A nanobody against a ryanodine receptor Ryr domain-containing protein

The starting design is a 120-residue nanobody, modelled against a largely helical target that may be one domain of a Ryr domain-containing protein.

Target: MPVDWVARICHEANRAVQALTNDPAPSPAWEDAPEWQRESAVAGVETARSGATPEQLHESWRAHKEADGWTYGDVKDADAKTHPCLVPYGELPAEQRAKDAIFHAIVRAVS

Starting nanobody: EVQLAESGGGLVEPGGSLRLSCAASGRGFGILVLGWGRQAPGKQRELVATIGASGLTKYVDSVKGRFTISRDNAKNTVYLQMNSLKPEDTAVYYCNARAPSWYDEPVTSWGQGTQVTVSS

Structure prediction before any mutation:
């Protein structure tokens, strides 16, 4: 299955989870998503296909954010450089780890 | 933060070749999306080539068939082989790395740049 089709499936699955959890900042539909968001989903699928685990992806992202001066905070705030996911993978809320697991399960199922 | 150091720029005649290298330090090189951008005088920086973790490459039309991006994960290095260079390729070339994240904007890192000048 083409990478962009898999990325679209993953994007829409995440939107379903966002709807169930009343996410205050839900993603737009794939067709309306900004290019950076579609490109990031495609890159995520490619990385998962190469064998990266959800933990490896999270820890790489976290290390980059922390190196750029970001720290943990209850809300994402670009001015304060805080993000609620800036914790070790095992400390992520089960809801967030579930989203990561669903993403990787989809990639594996359709690869 | 990934630290990126470019090398290999210089002055070359039209039709010539150069190979740019970018050494990356930091963890997780193998899962990053790597790339090369360039900025000509008076223009915005543009990505010209990218390579994903699986080796999937993308190029802008103006460099297709002339430029080849590659990566060596054992050496934490990304390369840009530039062949058949033209005066319009003159620019500062920047190494680029993106840490993918499907729940937030990707974190992007750029190097300091290396000058490529193509002149007759």
């Amino acid at each position: 299955m083409p990478v962009d089709w898999v990325a679209r499936i993953c994007h829409e699955a995440n939107r379903a989870v966002q709807a169930l959890t009343n996410d205050p900042a839900p993603s737009p539909a794939w067709e309306d998503a900004p290019e950076w968001q579609r490109e990031s989903a495609v890159a995520g699928v490619e990385t998962a296909r190469s064998g990266a685990t959800p933990e490896q992806l999270h820890e790489s992202w976290r290390a980059h954010k922390e190196a750029d001066g970001w720290t943990y905070g209850d809300v994402k705030d670009a001015d304060a450089k805080t993000h609620p996911c800036l914790v070790p993978y095992g400390e992520l809320p089960a809801e967030q780890r579930a989203k990561d697991a669903i993403f990787h399960a989809i990639v594996r199922a359709v690869s | 933060e990934v630290q990126l150091a470019e090398s290999g720029g210089g002055l070359v005649e039209p039709g010539g070749s150069l190979r740019l290298s970018c050494a990356a330090s930091g963890r997780g090189f193998g899962i990053l999306v790597l790339g090369w951008g360039r900025q000509a005088p008076g223009k915005q920086r543009e990505l010209v080539a990218t390579i994903g973790a699986s080796g999937l490459t993308k190029y802008v039309d103006s460099v297709k068939g002339r430029f080849t991006i590659s990566r060596d994960n054992a050496k934490n290095t990304v390369y840009l082989q530039m062949n058949s260079l033209k005066p319009e390729d003159t620019a500062v070339y920047y190494c680029n790395a993106r840490a993918p994240s499907w729940y937030d904007e990707p974190v992007t890192s750029w190097g300091q740049g290396t000058q490529v000048t193509v002149s007759s």

Numbering runs sequentially along each chain, without an antibody scheme. The binder's CDR3 makes most of the contacts, reaching target residues that include W36, S40, W61, H64 and D100. CDR2 lies against target E46 and T47, while CDR1 meets L57 and S60. Every structure and outcome here comes from prediction, and none from measurement. Each mutant is compared with the parent, the best design up to that point.

1. Q: What does A53K do in the binder's CDR2? A: The modelled interface deteriorates. Alanine rests on target T47, whereas with lysine the complex cannot be placed reliably. A long, charged side chain may not fit where a methyl group does.

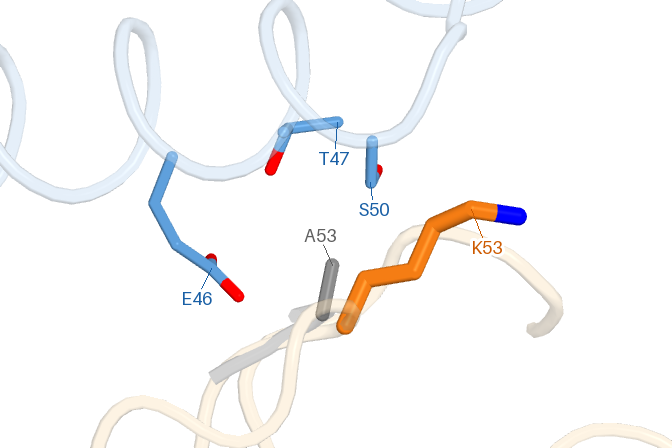
A53K beside target E46, T47 and S50, with the old side chain gray, the new one orange and target residues blue. These views use one predicted model apiece and draw its polar contacts as dashes; only those that persist from model to model count as bonds in the text.

2. Q: How does the conservative CDR3 swap R98K fare? A: It improves the modelled interface and enters the parent. Arginine forms a salt bridge with target E39, which lysine only grazes. Nearby, binder S101 and Y103 gain hydrogen bonds to target W61 and D100, respectively, though other contacts lapse. The benefit may come from the loop settling differently.

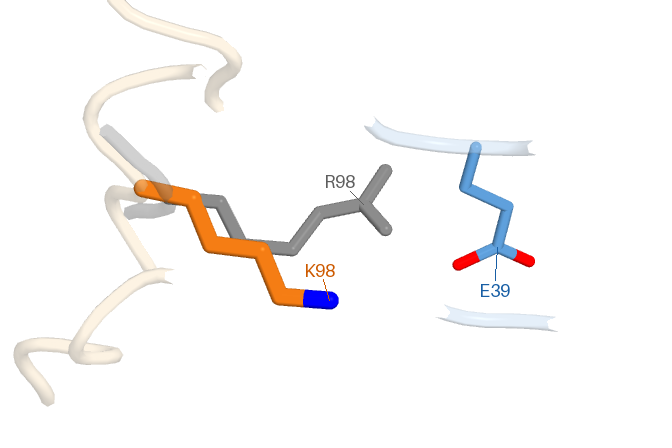
R98K with target E39.

3. Q: What follows from A53V+A99H, in CDR2 and CDR3? A: The modelled interface deteriorates sharply. The binder's alanines lie against target T47 and H64, respectively, and enlarging both leaves no trustworthy pose. Crowding is plausible, but this mutant cannot say which swap is responsible.

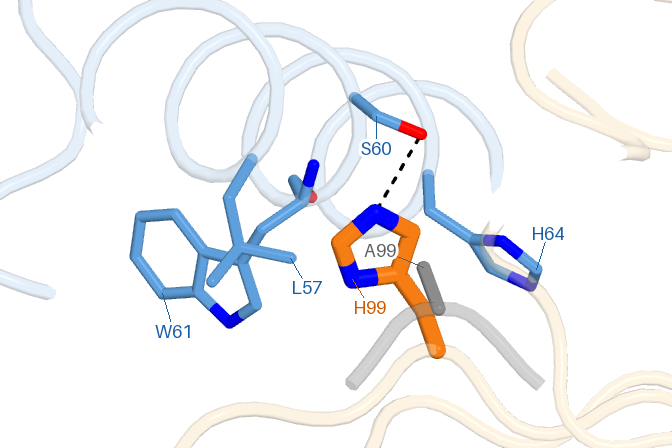
A99H among target L57, S60, W61 and H64.

4. Q: What if K98L removes a positive charge from CDR3? A: The modelled interface holds level, and lysine stays. Leucine brushes target A43 instead of E39. Binder P100 gains packing on target G44 and L57, while CDR3 loses hydrogen bonds to W61 and D100. The charge appears dispensable in this parent.

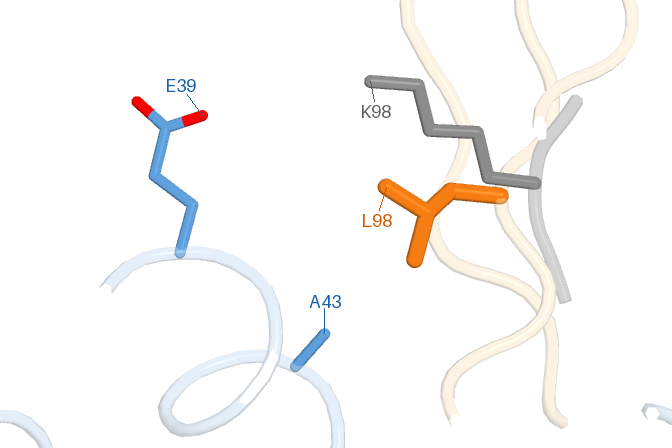
K98L with target E39 and A43.

5. Q: And if A99G trims a CDR3 side chain away? A: A steep deterioration of the modelled interface follows. Alanine sits against target H64, but the glycine mutant has no dependable placement. Glycine removes a methyl group and frees the backbone, and either effect could unsettle the loop.

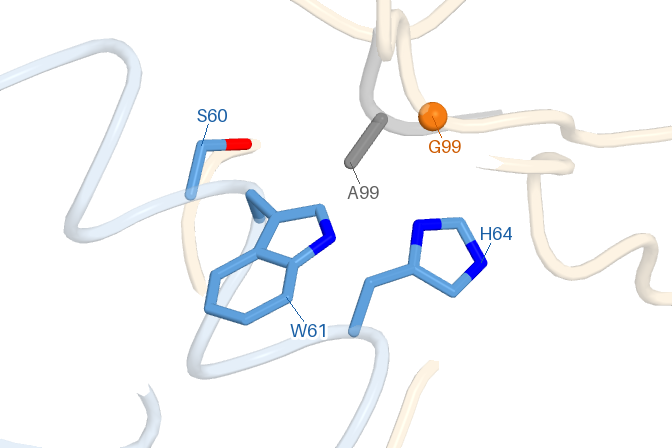
A99G near target S60, W61 and H64.

6. Q: What comes of S54L in CDR2? A: The modelled interface improves, making this the parent. Serine hydrogen-bonds to target E46. Leucine holds E46 through a backbone hydrogen bond and extends its packing to R49 and S50, probably helped by the nonpolar stretches of these long or nearby side chains. Binder G55 also gains a backbone bond to E46, and binder K58 forms salt bridges with target E35 and E39.

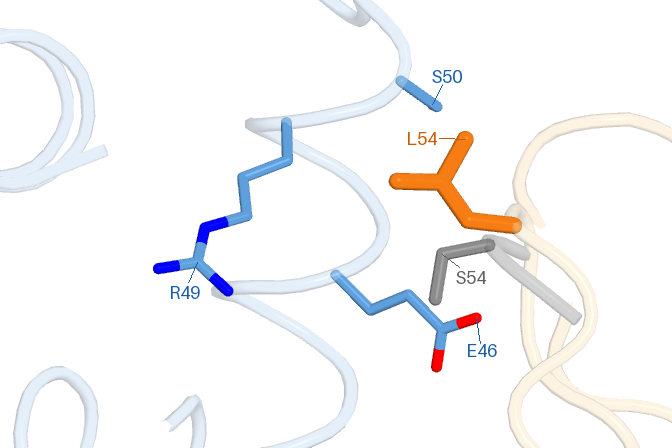
S54L against target E46, R49 and S50.

7. Q: How does G28D+G52F, replacing glycines in CDR1 and CDR2, turn out? A: The pair improves the modelled interface, and both swaps are carried forward. Binder G52 hardly reaches target E46, but phenylalanine spreads across E39, V42, A43 and E46. Binder D28 skims target Q56 and S60, where glycine had no lasting contact, and K98 now forms a salt bridge with target E39. The ring looks the likelier contributor, but neither swap is tested alone.

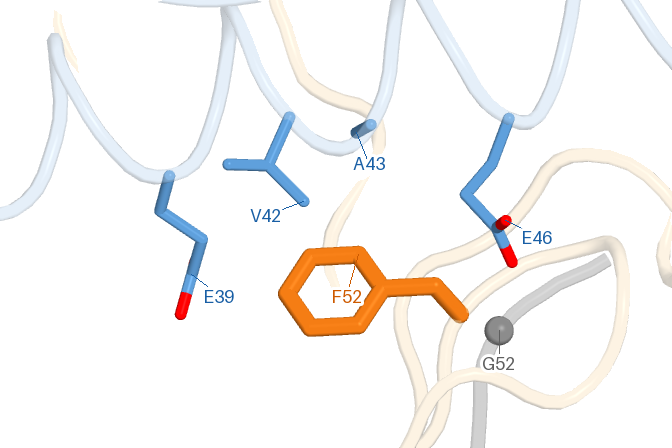
G52F against target E39, V42, A43 and E46.

8. Q: What happens with A53I in CDR2? A: The modelled interface deteriorates greatly. Alanine now packs against target E46, whereas isoleucine leans on A43 and bonds to E46 through its backbone. Binder L56 loses its own backbone bond to E46. As with lysine, extra bulk here may displace the loop.

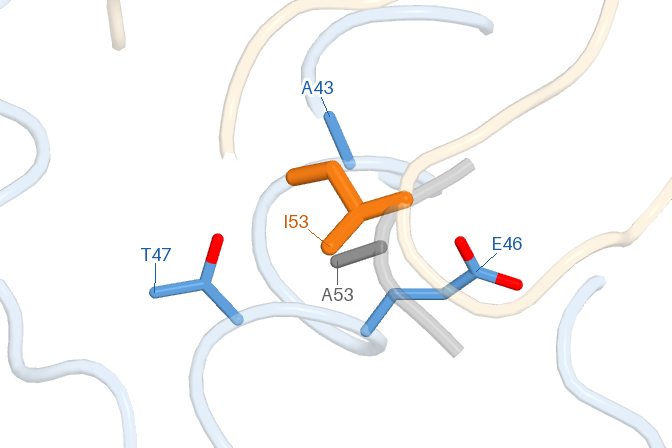
A53I near target A43, E46 and T47.

9. Q: What does W102Y, an exchange of aromatic rings in CDR3, bring? A: The modelled interface is essentially unchanged, so the parent stands. Tryptophan contacts target N14 and F103 and hydrogen-bonds to D100. Tyrosine gives up N14 and that bond, lying instead against target G44, P54, L57, D100 and F103. The two arrangements seem comparably good.

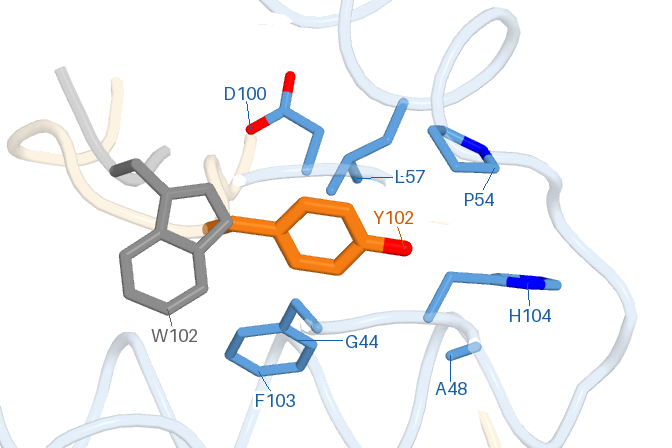
W102Y among target G44, P54, L57, D100 and F103.

10. Q: What about the combination A53I+W102Y? A: Here the modelled interface deteriorates. Tyrosine sits as it did alone, and isoleucine packs against target A43 and E46. Binder F52 loses its packing on E46, and L56 its backbone bond to it. Given the single mutants, isoleucine is the probable cause, although the setback is smaller than with A53I alone.

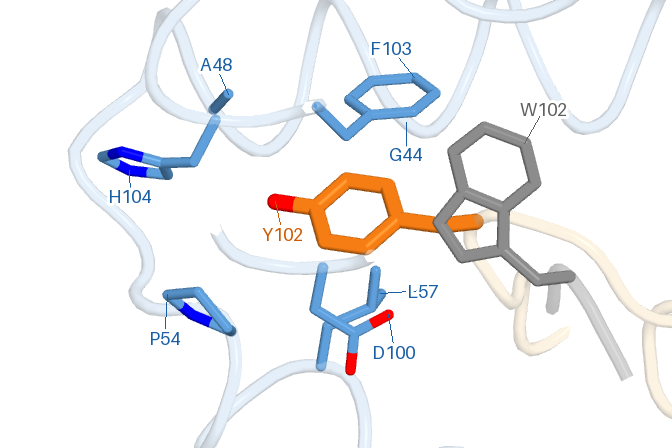
W102Y from this pair, with target G44, P54, L57, D100 and F103.

11. Q: What if S101D+D104Y moves a negative charge along CDR3? A: Deterioration of the modelled interface is the result. Binder D101 still touches target W61 but lacks serine's hydrogen bonds to S40 and W61. Binder Y104 reaches target C85 and hydrogen-bonds to Q96, while forfeiting aspartate's salt bridges with K65 and K76. The lost polar contacts may matter, but the swaps cannot be judged separately.

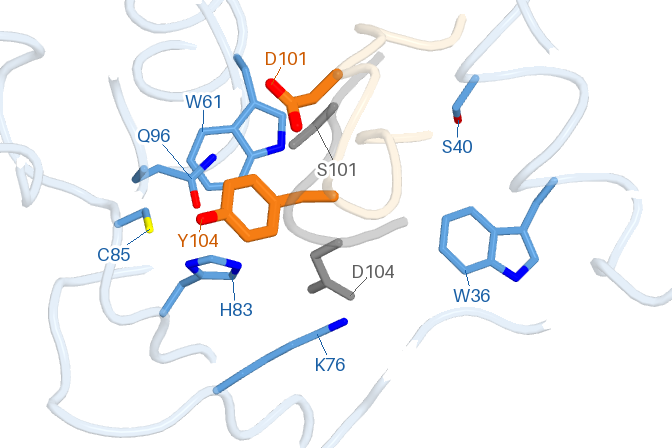
S101D+D104Y with target S40, W61, K76, H83, C85 and Q96.

12. Q: How does a larger CDR3 ring, Y103W, perform? A: The modelled interface stays about the same, and the swap is not kept. Tyrosine hydrogen-bonds to target H58 and packs against W61 and C85. Tryptophan turns toward target Q96, D100 and F103, apparently an even trade.

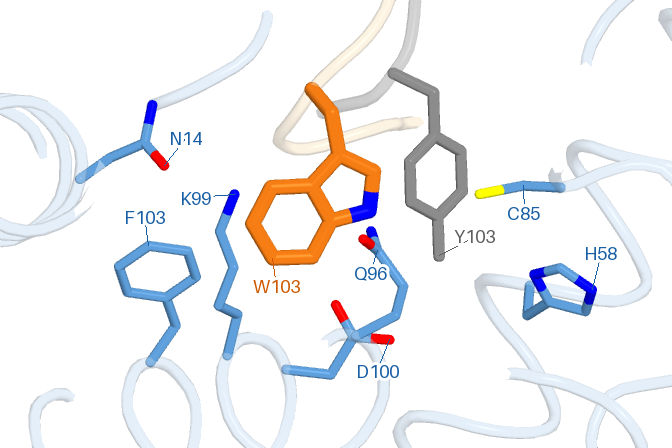
Y103W among target H58, C85, Q96, D100 and F103.

13. Q: What do we get from W102Y+Y103F, changing adjacent CDR3 rings? A: The modelled interface improves, and the parent takes both swaps. Binder Y102 packs against target G44, P54, L57, D100 and F103, and now hydrogen-bonds to H104. Binder F103 leaves tyrosine's site by target H58 for N14, K99 and F103, roughly where tryptophan lay. Since W102Y alone is neutral, Y103F seems necessary to the gain, whether by itself or because the rings fit better together.

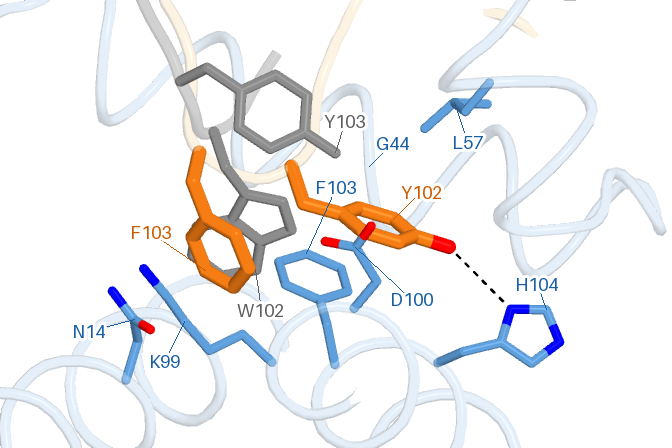
W102Y+Y103F with target N14, G44, L57, K99, D100, F103 and H104.

14. Q: Where does L56Y+D104N, in CDR2 and CDR3, lead? A: It leaves the modelled interface much as it was, and the parent remains. Binder Y56 keeps leucine's contact with target V3 and backbone bond to E46, adding packing on V42 and E46 and a hydrogen bond to D4. Binder N104 retains target W61 but loses aspartate's hold on H83. Gains and losses may cancel.

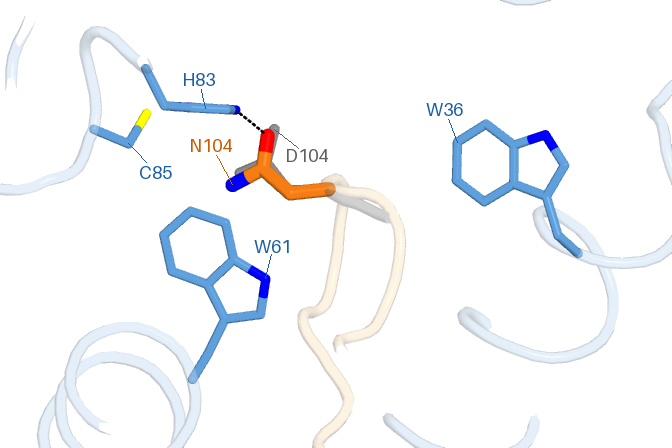
D104N near target W36, W61, H83 and C85.

15. Q: What is the effect of P100Y in CDR3? A: The modelled interface shows no clear change, so proline stays. Proline rests on target A43, while tyrosine also reaches S40 and hydrogen-bonds to E39. Binder V2 and I31 lose contact with target H64 and L57, respectively. There is evidently room for a ring, without a net benefit.

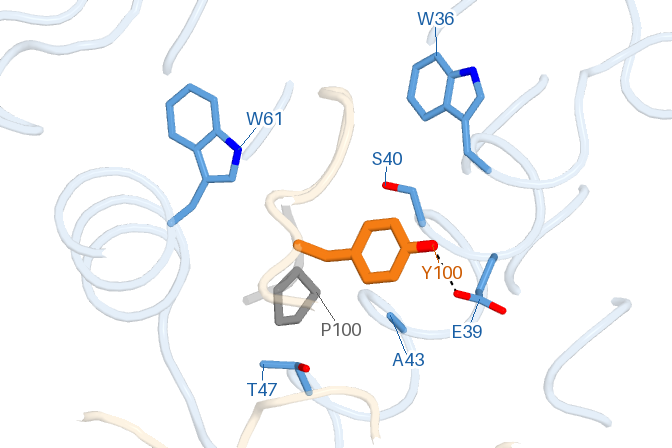
P100Y with target E39, S40 and A43.

16. Q: What happens when K98Y puts a ring at another CDR3 position? A: The modelled interface deteriorates. A hydrogen bond replaces lysine's salt bridge with target E39. Binder Y102 loses target P54, and binder F103 loses target F103. Because leucine was tolerated in an earlier parent, the ring's bulk may matter as much as the missing charge.

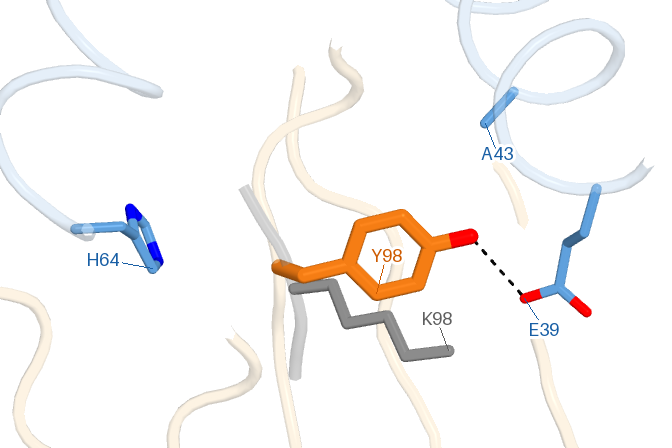
K98Y near target E39, A43 and H64.

17. Q: How does R27Y fare in CDR1? A: This swap makes the modelled interface deteriorate. Arginine lies against target A63, whereas tyrosine makes only glancing contact with E59 and S60, and binder E1 loses target A67. A long, flexible, positive side chain may suit this edge, near acidic E59, better than a ring.

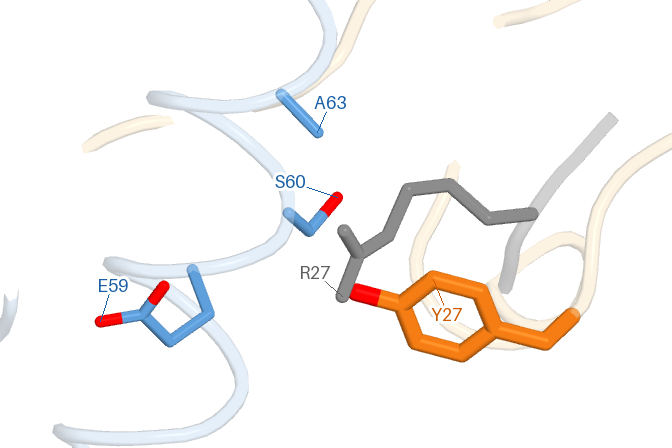
R27Y with target E59, S60 and A63.

18. Q: What results from V33P+L54N, in CDR1 and CDR2? A: The modelled interface deteriorates severely, and no reliable pose emerges. In the parent, binder V33 scarcely meets target E39 and A43, while L54 covers E46, R49 and S50. Proline could distort the backbone, and asparagine could forfeit leucine's packing, but their effects are not separated.

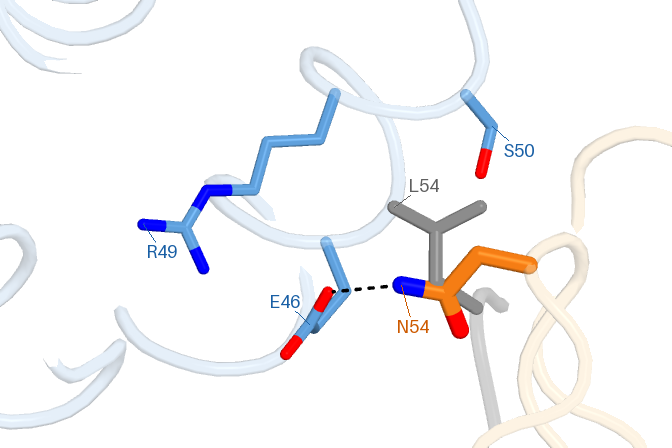
L54N near target E46, R49 and S50.

The best design overall is mutant 13, carrying G28D+G52F+S54L+R98K+W102Y+Y103F. Its modelled interface is confidently placed and greatly improved over the start.

Final nanobody: EVQLAESGGGLVEPGGSLRLSCAASGRDFGILVLGWGRQAPGKQRELVATIFALGLTKYVDSVKGRFTISRDNAKNTVYLQMNSLKPEDTAVYYCNAKAPSYFDEPVTSWGQGTQVTVSS

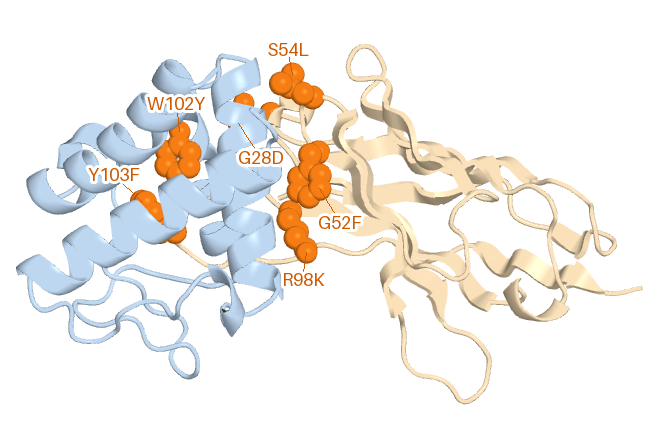
The final complex, with the target pale blue, the binder pale orange and side chains that differ from the start shown as orange spheres.

What, then, does this target want? The predictions favor a CDR2 fitted closely to the helix around target E46. Binder F52 lays a ring across target E39, V42 and A43, hydrophobic L54 reaches R49 and S50, and the backbone of binder residues 54 to 56 hydrogen-bonds to E46. Between the larger side chains, binder position 53 does best as a small alanine.

In CDR3, the predictions favor tyrosine at binder 102, reaching target L57 and H104, paired with phenylalanine at 103 against target N14, K99 and F103. They also favor alanine at binder 99 against target H64 and lysine at 98 near target E39. Binder S101 and D104 contact target W61, and R27 holds the edge at target A63. Binder position 100 tolerates a ring, as does 56 alongside D104N.

The predictions argue against bulk at binder 53, glycine at 99 and tyrosine at 27 or 98. They also disfavor A53V+A99H, S101D+D104Y and V33P+L54N, which can be judged only as pairs.